Mutating a minibinder against a bacterial TPM domain-containing protein

The target is a TPM domain-containing protein from bacteria.

Target sequence: MDPVRILRHLITGQSAIKRAFPPATLTVIEQAIAHSETLHGGEIVFAVEASLDLPLLLQNQIIRERAIDVFSLLRVWDTEHNNGVLIYLLMADHDVEIVADRGIHTKVDQTIWETACDTMKTTFRHGQFEQGVLAGIDLSTRVLQQFFPASTGKRKSELPDRPVVL

Starting binder, the first template: SLIKKLKDLLKGYLDENGDYVEPEENDERDEQMEEVIEDMDEPLYKGFYKVLFTAKNGDDLFDKLDALEEAWDAAN

Predicted structure:
């Protein structure tokens, strides 16, 4: 049990999300995801959570484990080609994870995702939350374009484009 | 005043509106908070953990820490 981490989660509330992601910023991110999906056959989901509840903190849940749970909760796995990507931000831990489904995970060196997450964390430290998320979407778009290029004809959106605030 | 030190360290994560701000030297503050908690005598430590497990949010946490400090000062 890490009491310092619990203290940080207690002081990080929904107001932190509202300041970092005002409605205009959420709209920009939604539009970026929608635009990305015209360029590839995959799906991108962005989720942000202020802090974890006490039961999870007592279990010492790390951000990667939480991101995988959120991936399941938001049904990011529910795509025909297993090509969903979750970008998950946990405000209280100052941290971000990118979780890619099996259709992508086996094809991409994990250092690409790790480098992207490190860059996003640095951008967030400067208070540039919109820019950081757009950078994560841009990288995910480039990866998805490489392995799941846009098909001809009508594309059906399989997952919502709107950012999820948890 | 270990409780006062802890409150001051926690406020370093917050701006004037009470919103989270990432400080450049975040690692030092976490270590300093760990030291403050380690320095607590068992009676204070028990009071602190009761606050930790009952606080509903940041505002409530600070209110409870204020009350803990006041009660501790009165008893000591």
């Amino acid at each position: 049990m890490d009491p310092v981490r619990i203290l940080r989660h207690l002081i990080t509330g929904q107001s932190a999300i509202k300041r970092a992601f005002p409605p205009a910023t959420l709209t920009v991110i939604e539009q970026a995801i929608a635009h990305s999906e015209t360029l590839h056959g995959g799906e991108i989901v962005f989720a942000v959570e202020a802090s974890l509840d006490l039961p999870l903190l007592l279990q010492n849940q790390i951000i990667r484990e939480r991101a995988i749970d959120v991936f399941s909760l938001l049904r990011v796995w529910d795509t025909e080609h297993n090509n969903g990507v979750l970008i998950y931000l946990l405000m209280a831990d100052h941290d971000v994870e990118i979780v890619a489904d099996r259709g992508i995970h086996t094809k991409v060196d994990q250092t690409i995702w790790e480098t992207a997450c490190d860059t996003m964390k640095t951008t967030f430290r400067h208070g540039q939350f919109e820019q950081g998320v757009l950078a994560g979407i841009d990288l995910s778009t480039r990866v998805l374009q490489q392995f799941f290029p846009a098909s001809t004809g009508k594309r059906k959106s399989e997952l919502p484009d709107r950012p999820v605030v948890l | 005043s270990l409780i006062k030190k802890l409150k001051d360290l926690l406020k370093g994560y917050l701006d004037e509106n009470g919103d989270y701000v990432e400080p450049e030297e975040n690692d030092e503050r976490d270590e300093q908070m760990e030291e403050v908690i380690e320095d607590m005598d068992e009676p204070l430590y028990k009071g602190f953990y009761k606050v930790l497990f009952t606080a509903k949010n940041g505002d409530d946490l600070f209110d409870k820490l204020d009350a803990l400090e006041e009660a501790w000062d009165a008893a000591n």

All structures and outcomes here are computed rather than measured, with each effect judged by comparing how a structure prediction model scores the interfaces.

1. Q: Binder G58, in helix 4, makes a backbone-to-backbone hydrogen bond with target L10. What does G58A do? A: It ranks level with the template, which stays. A58 keeps the bond, which needs no side chain, and adds a contact with target I11. Elsewhere, binder D19 loses its salt bridge to target R19, so gain and loss may cancel.

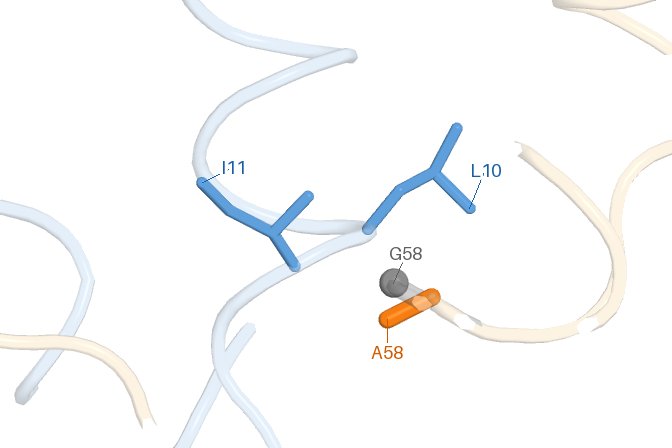
G58A beside target L10 and I11, with the old side chain gray, the new one orange and the target's residues blue. Each close-up shows one of several predicted models, with close polar atoms joined by dashes; some don't hold up in repeat predictions, and the text doesn't count them.

2. Q: Binder L52, in helix 3, rests against target P3, I6 and L7. How does L52M fare? A: The score is about the same, and the template is kept. Methionine reaches the same residues, although binder A55 loses touch with target L10. This greasy patch seems to accept either hydrophobic side chain.

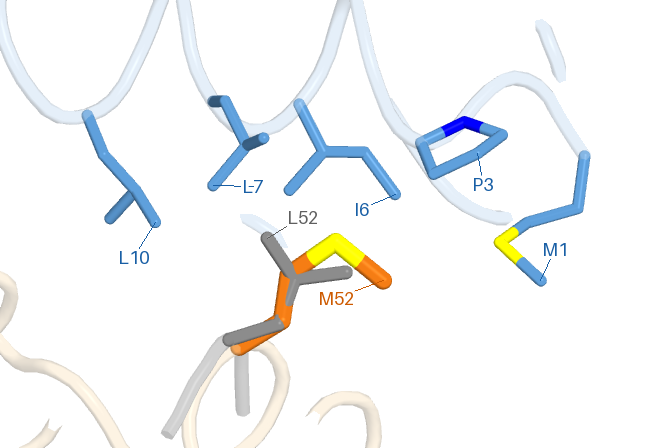
L52M with target M1, P3, I6, L7 and L10.

3. Q: Binder A55, in a loop, touches target L10. What follows from A55I? A: The variant ties with the template and is not adopted. I55 adds target L54, while binder Y20 gains target I11 and binder E22 gains target F129. Binder D19 loses its bonds to target S15 and R19, and Y20 its hydrogen bond to target H94, apparently an even trade.

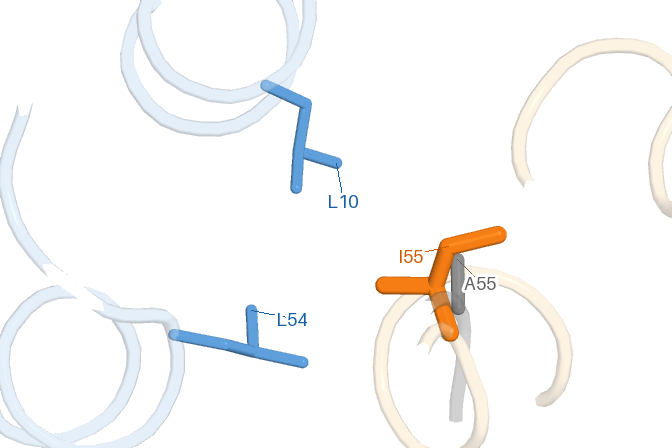
A55I near target L10 and L54, with the old binder laid onto the new pose.

4. Q: Binder D15, in a loop, forms a salt bridge with target R19, and binder I37, in helix 2, lies against target P3. What about D15E/I37F? A: It is far inferior by the score and is dropped. The binder shifts, and neither new residue holds a steady contact. Binder L14, Y20 and F53 also stop packing against target I11, H94 and L54, respectively. A longer acid or a bulkier ring could each disturb the fit, and the pair cannot tell us which does.

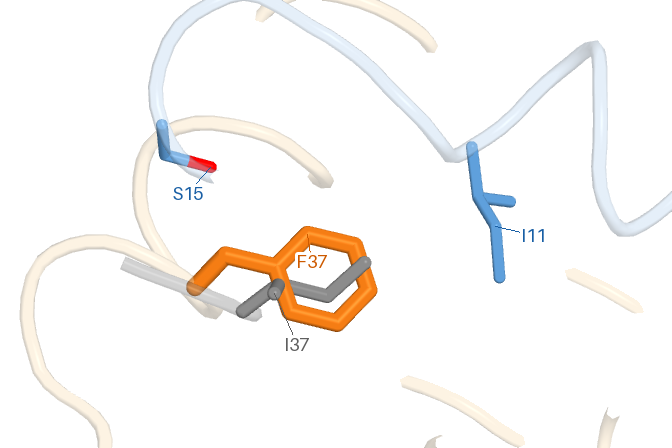
I37F with target I11 and S15, the old binder overlaid on the new pose.

5. Q: Binder loop residue D19 hydrogen-bonds to target S15 and pairs with target R19, while binder L52 covers target P3, I6 and L7. How does D19E/L52N compare? A: It ranks far lower, so the template remains. The model cannot place the binder reliably, leaving no new contacts to read. A polar asparagine on a patch that accepts leucine and methionine is the likelier cause, though neither mutation is tested alone.

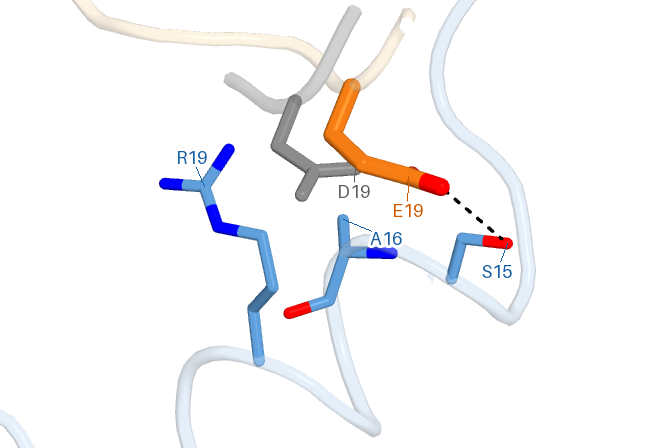
D19E with target S15, A16 and R19.

6. Q: Binder F48, in helix 3, sits against target P3 and L7. What happens with F48N? A: The variant underperforms heavily in silico and is discarded. No dependable binding arrangement emerges. Since this mutation comes alone, the phenylalanine clearly matters to the prediction, probably because a small polar amide cannot cover the same nonpolar surface.

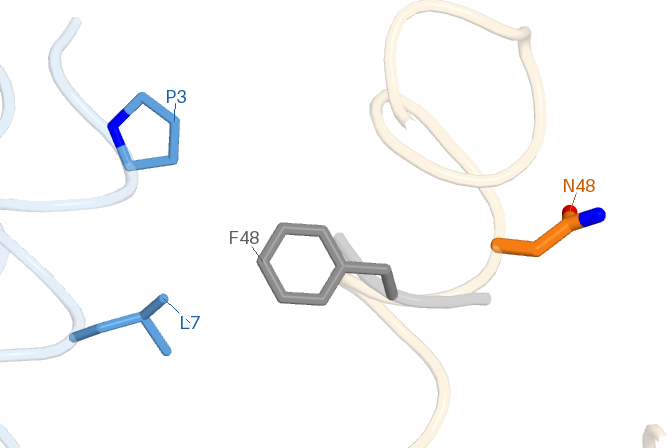
F48N laid onto the earlier design's pose, next to target P3 and L7.

7. Q: Binder E34, in helix 2, touches target V4 and lies near the like charge of target D2. What is the effect of E34N? A: The ranking hardly moves, and the template stands. N34 removes the charge but only grazes V4. Either the repulsion is minor or its relief is offset by poorer packing.

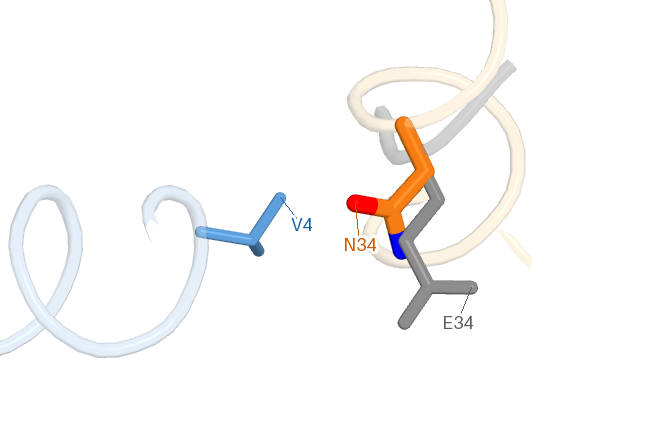
E34N beside target V4.

8. Q: Binder N26, in a loop, has no lasting contact with the target. How does N26D rank? A: About even with the template, which is retained. D26 also stays clear of the target, so the added charge presumably has little to act on.

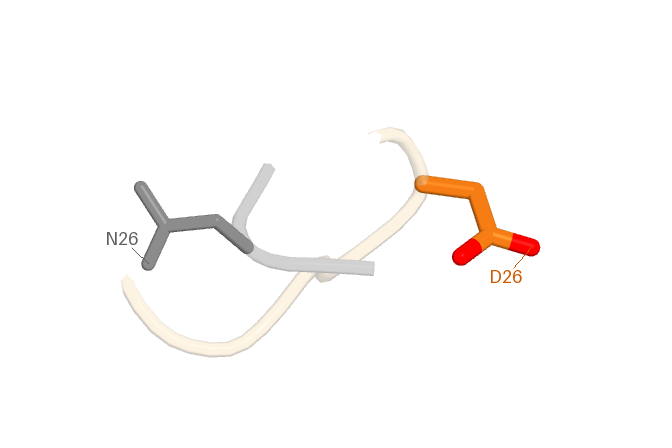
N26D, with the old binder laid onto the new pose and no target residue near enough to draw.

9. Q: Binder N17 is another loop residue without a steady target contact. What comes of N17D? A: The score is essentially unchanged, as is the template. D17 finds no stable partner, despite the positive target R19 nearby. Binder F53 loses its contact with target L54 at no evident cost.

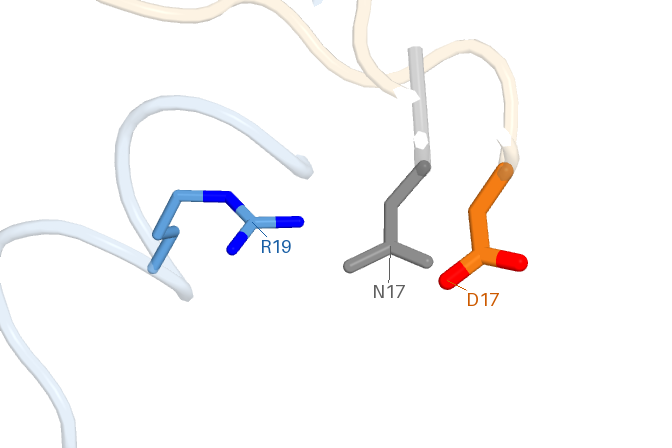
N17D with target R19.

10. Q: Binder L14, in the loop after helix 1, leans on target I11. What does L14M do? A: It performs on a par with the template in silico and is not kept. M14 meets I11 too, suggesting that a similarly sized hydrophobic side chain serves equally well.

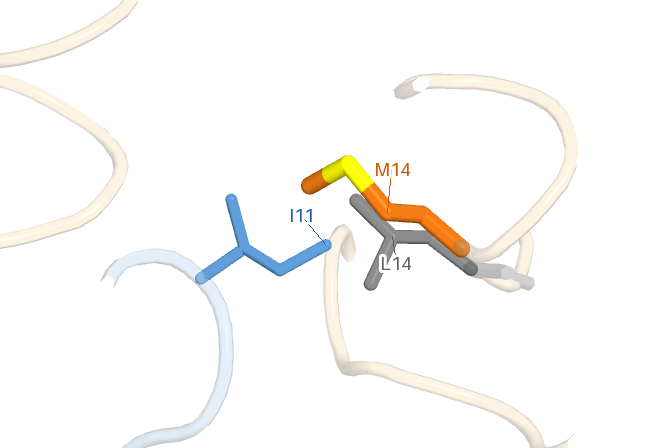
L14M beside target I11.

11. Q: Binder L10, in helix 1, contacts target L7, and binder N17 has no steady partner. How does L10M/N17H fare? A: Neither superior nor inferior by the score, it leaves the template in place. M10 preserves the L7 contact and H17 only brushes target R19, so the interface appears little altered.

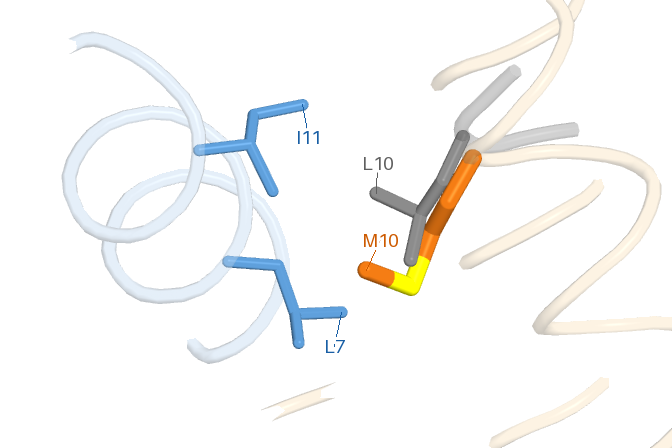
L10M with target L7 and I11.

12. Q: Binder L14 touches target I11, and binder A55 touches target L10. What follows from L14A/A55L? A: The variant ranks far below the template and is set aside. The binder moves, A14 has no steady contact, and L55 scarcely reaches target L10. Hydrogen bonds vanish from binder D19 to target S15 and from binder Y20 and E22 to target H94. Because isoleucine is tolerated at 55, shortening L14 is a plausible cause, but leucine's different shape could also contribute.

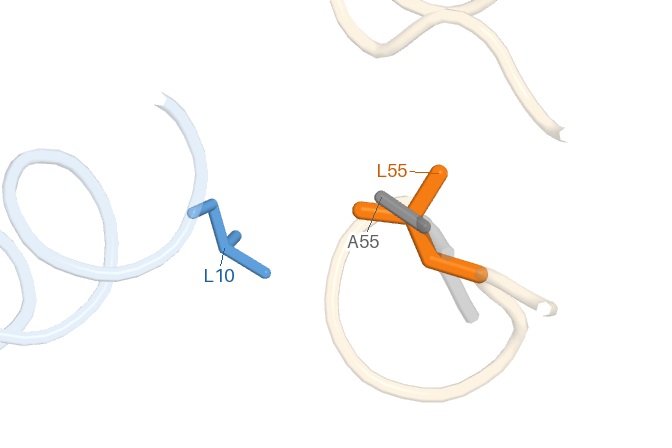
A55L near target L10, with the old binder superposed on the new pose.

13. Q: Binder D19 bonds with target S15 and R19, and binder F53, in helix 3, lies against target M1, L54 and L58. What about D19W/F53R? A: It outperforms the template in silico and replaces it. W19 packs against S15 and R19, whereas R53 only skims L54 and L58. Binder L14 loses target I11, binder I37 loses target P3, and binder E34 is no longer close to target D2. A broad indole ring may suit the long arginine side chain better than a salt bridge exposed to water, but the credit cannot be divided between the mutations.

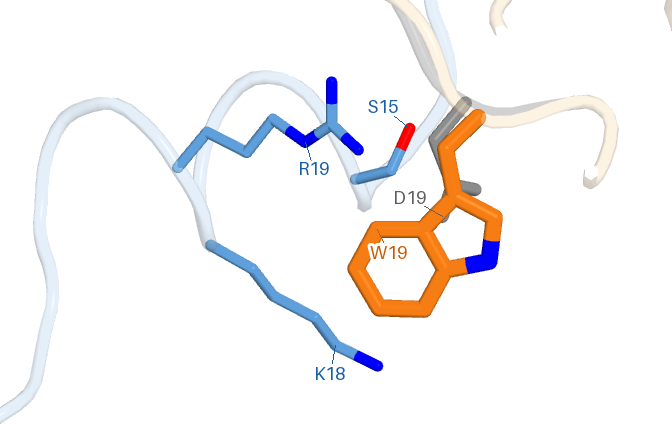
D19W with target S15, K18 and R19, the old binder laid onto the new pose.

14. Q: In the new template, binder loop residue E22 hydrogen-bonds to target H94 and touches H94 and F129. What does E22W do? A: It ranks higher and becomes the template, which now carries D19W/E22W/F53R. W22 gives up the hydrogen bond and nestles against target L89, M91, H94, F124 and F129. Binder L14 and F62 also pick up contacts with target I11. The likely reason is that a large aromatic ring covers this mostly hydrophobic cluster far more fully than a charged glutamate can.

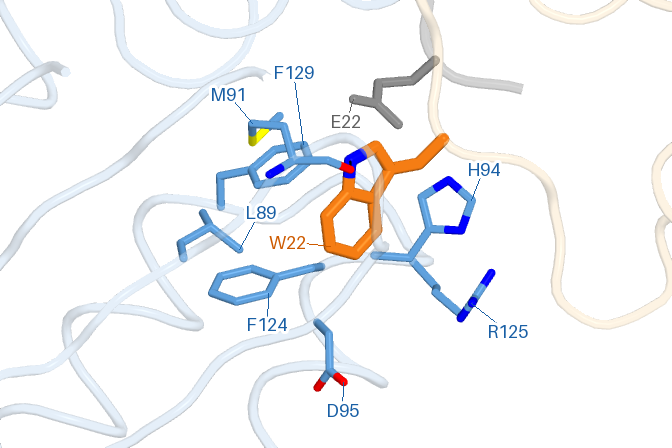
E22W among target L89, M91, H94, D95, F124, R125 and F129.

15. Q: Binder D27, in a loop, makes no steady target contact. How does D27E compare? A: It is inferior by the score, and the template is kept. E27 makes only glancing contact with target R125. Binder N26 gains a hydrogen bond to target H94 and binder Y13 reaches target R8, but binder L14 and Y20 lose target I11 and binder P23 loses H94. The longer side chain may rearrange the loop at the expense of this packing.

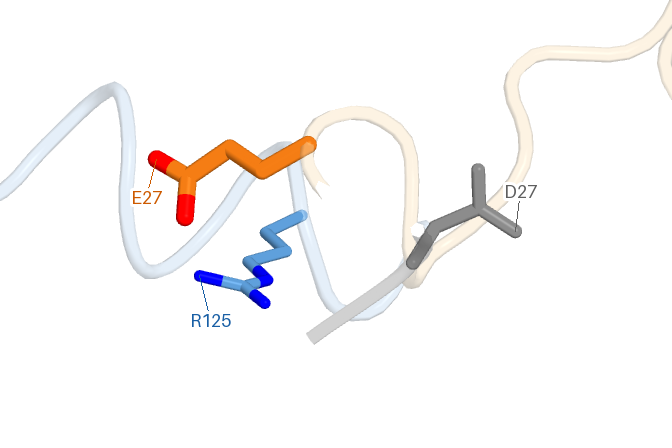
D27E near target R125, with the old binder overlaid on the new pose.

16. Q: Binder N26 still lacks a steady contact in this template. What does N26D do here? A: Again the variant ranks alongside the template and is not adopted. D26 remains away from the target, which probably explains why amide and acid are interchangeable.

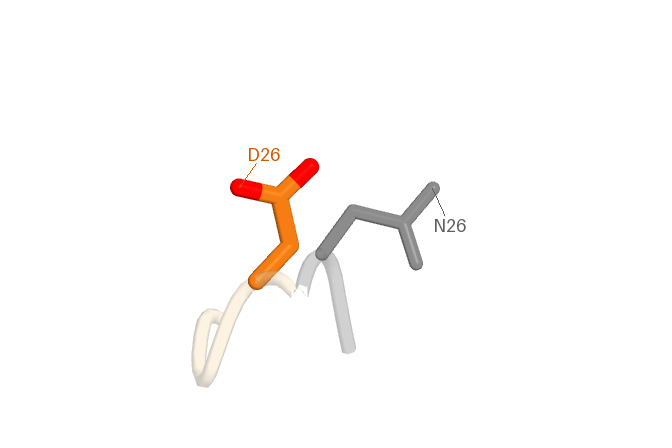
N26D, with no target residue close enough to be drawn.

17. Q: Neither binder D27 nor binder W72, in helix 4, steadily touches the target. How does D27E/W72Y fare? A: It underperforms in silico and is not carried forward. Neither new residue holds a target contact. Binder Y13 gains target R8 and H94, and binder Y20 hydrogen-bonds to the backbone of target M91. However, binder L14 and Y20 again lose target I11, and binder L52 loses target I6. The resemblance to D27E alone points to that mutation, acting indirectly.

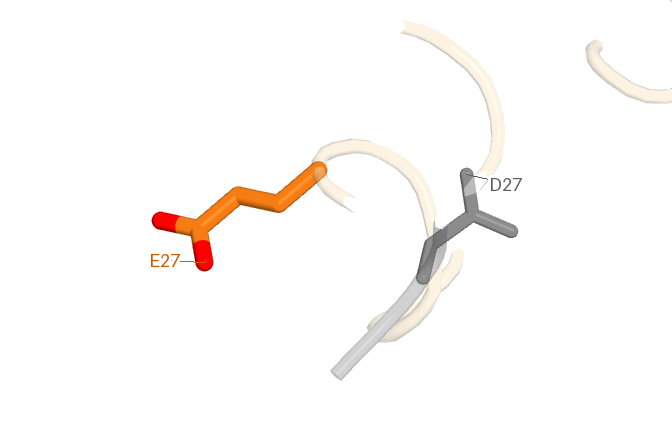
D27E, with the old binder laid onto the new pose and no target residue within drawing range.

18. Q: Binder L14 touches target I11, while binder loop residue Y20 contacts target R8, I11, T12 and H94 and hydrogen-bonds to H94. What is the effect of L14Y/Y20H? A: The score is about equal, so the template stays. Y14 keeps the I11 contact and adds a hydrogen bond to its backbone. H20 retains I11 and T12 and bonds to T12, but gives up R8 and H94. Binder Y13 gains R8 and binder F62 loses I11, and these exchanges seem to balance.

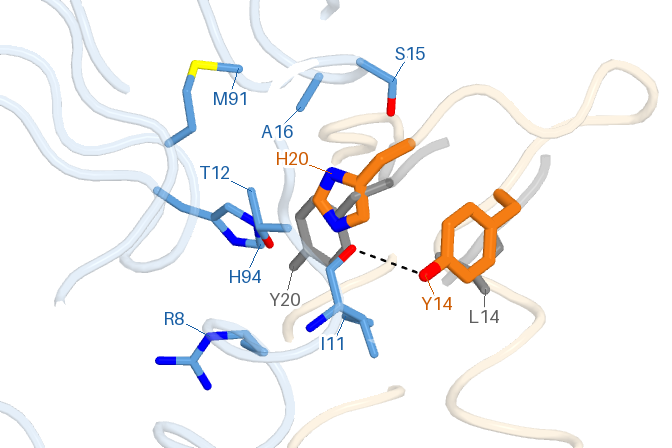
L14Y/Y20H with target R8, I11, T12, S15, A16, M91 and H94.

The best design overall is variant 14, carrying D19W/E22W/F53R. It ranks far higher than the starting binder, and its interface is predicted with confidence.

Final sequence: SLIKKLKDLLKGYLDENGWYVWPEENDERDEQMEEVIEDMDEPLYKGFYKVLRTAKNGDDLFDKLDALEEAWDAAN

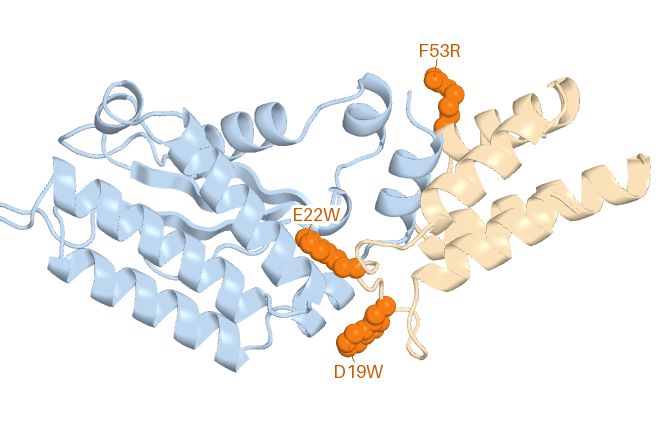
The whole final complex, with the target pale blue, the binder pale orange and the side chains that differ from the start as orange spheres.

For this target, the predictions favor hydrophobic cover over the helical surface formed by its P3, V4, I6, L7, L10 and I11. Binder L6, L10, M33, F48, L52 and L61 supply much of it, with Y13, L14, Y20 and F62 gathered around target I11. Methionine is tolerated at binder positions 10, 14 and 52.

They also favor large aromatic side chains in the binder's long loop. The clearest case is W22 against target L89, M91, H94, F124 and F129. W19 against target S15 and R19 is supported only together with F53R. The favored design retains salt bridges from binder D15 to target R19 and binder D30 to target R8, along with hydrogen bonds from binder Y20 to target H94 and between the backbones of binder G58 and target L10.

The predictions argue against a small polar residue at binder position 48, and probably at 52, and against lengthening D27 to glutamate even though it has no steady target contact. D15E/I37F and L14A/A55L are also disfavored, though only as pairs. The charge changes tried at binder positions 17, 26 and 34 bring no predicted gain.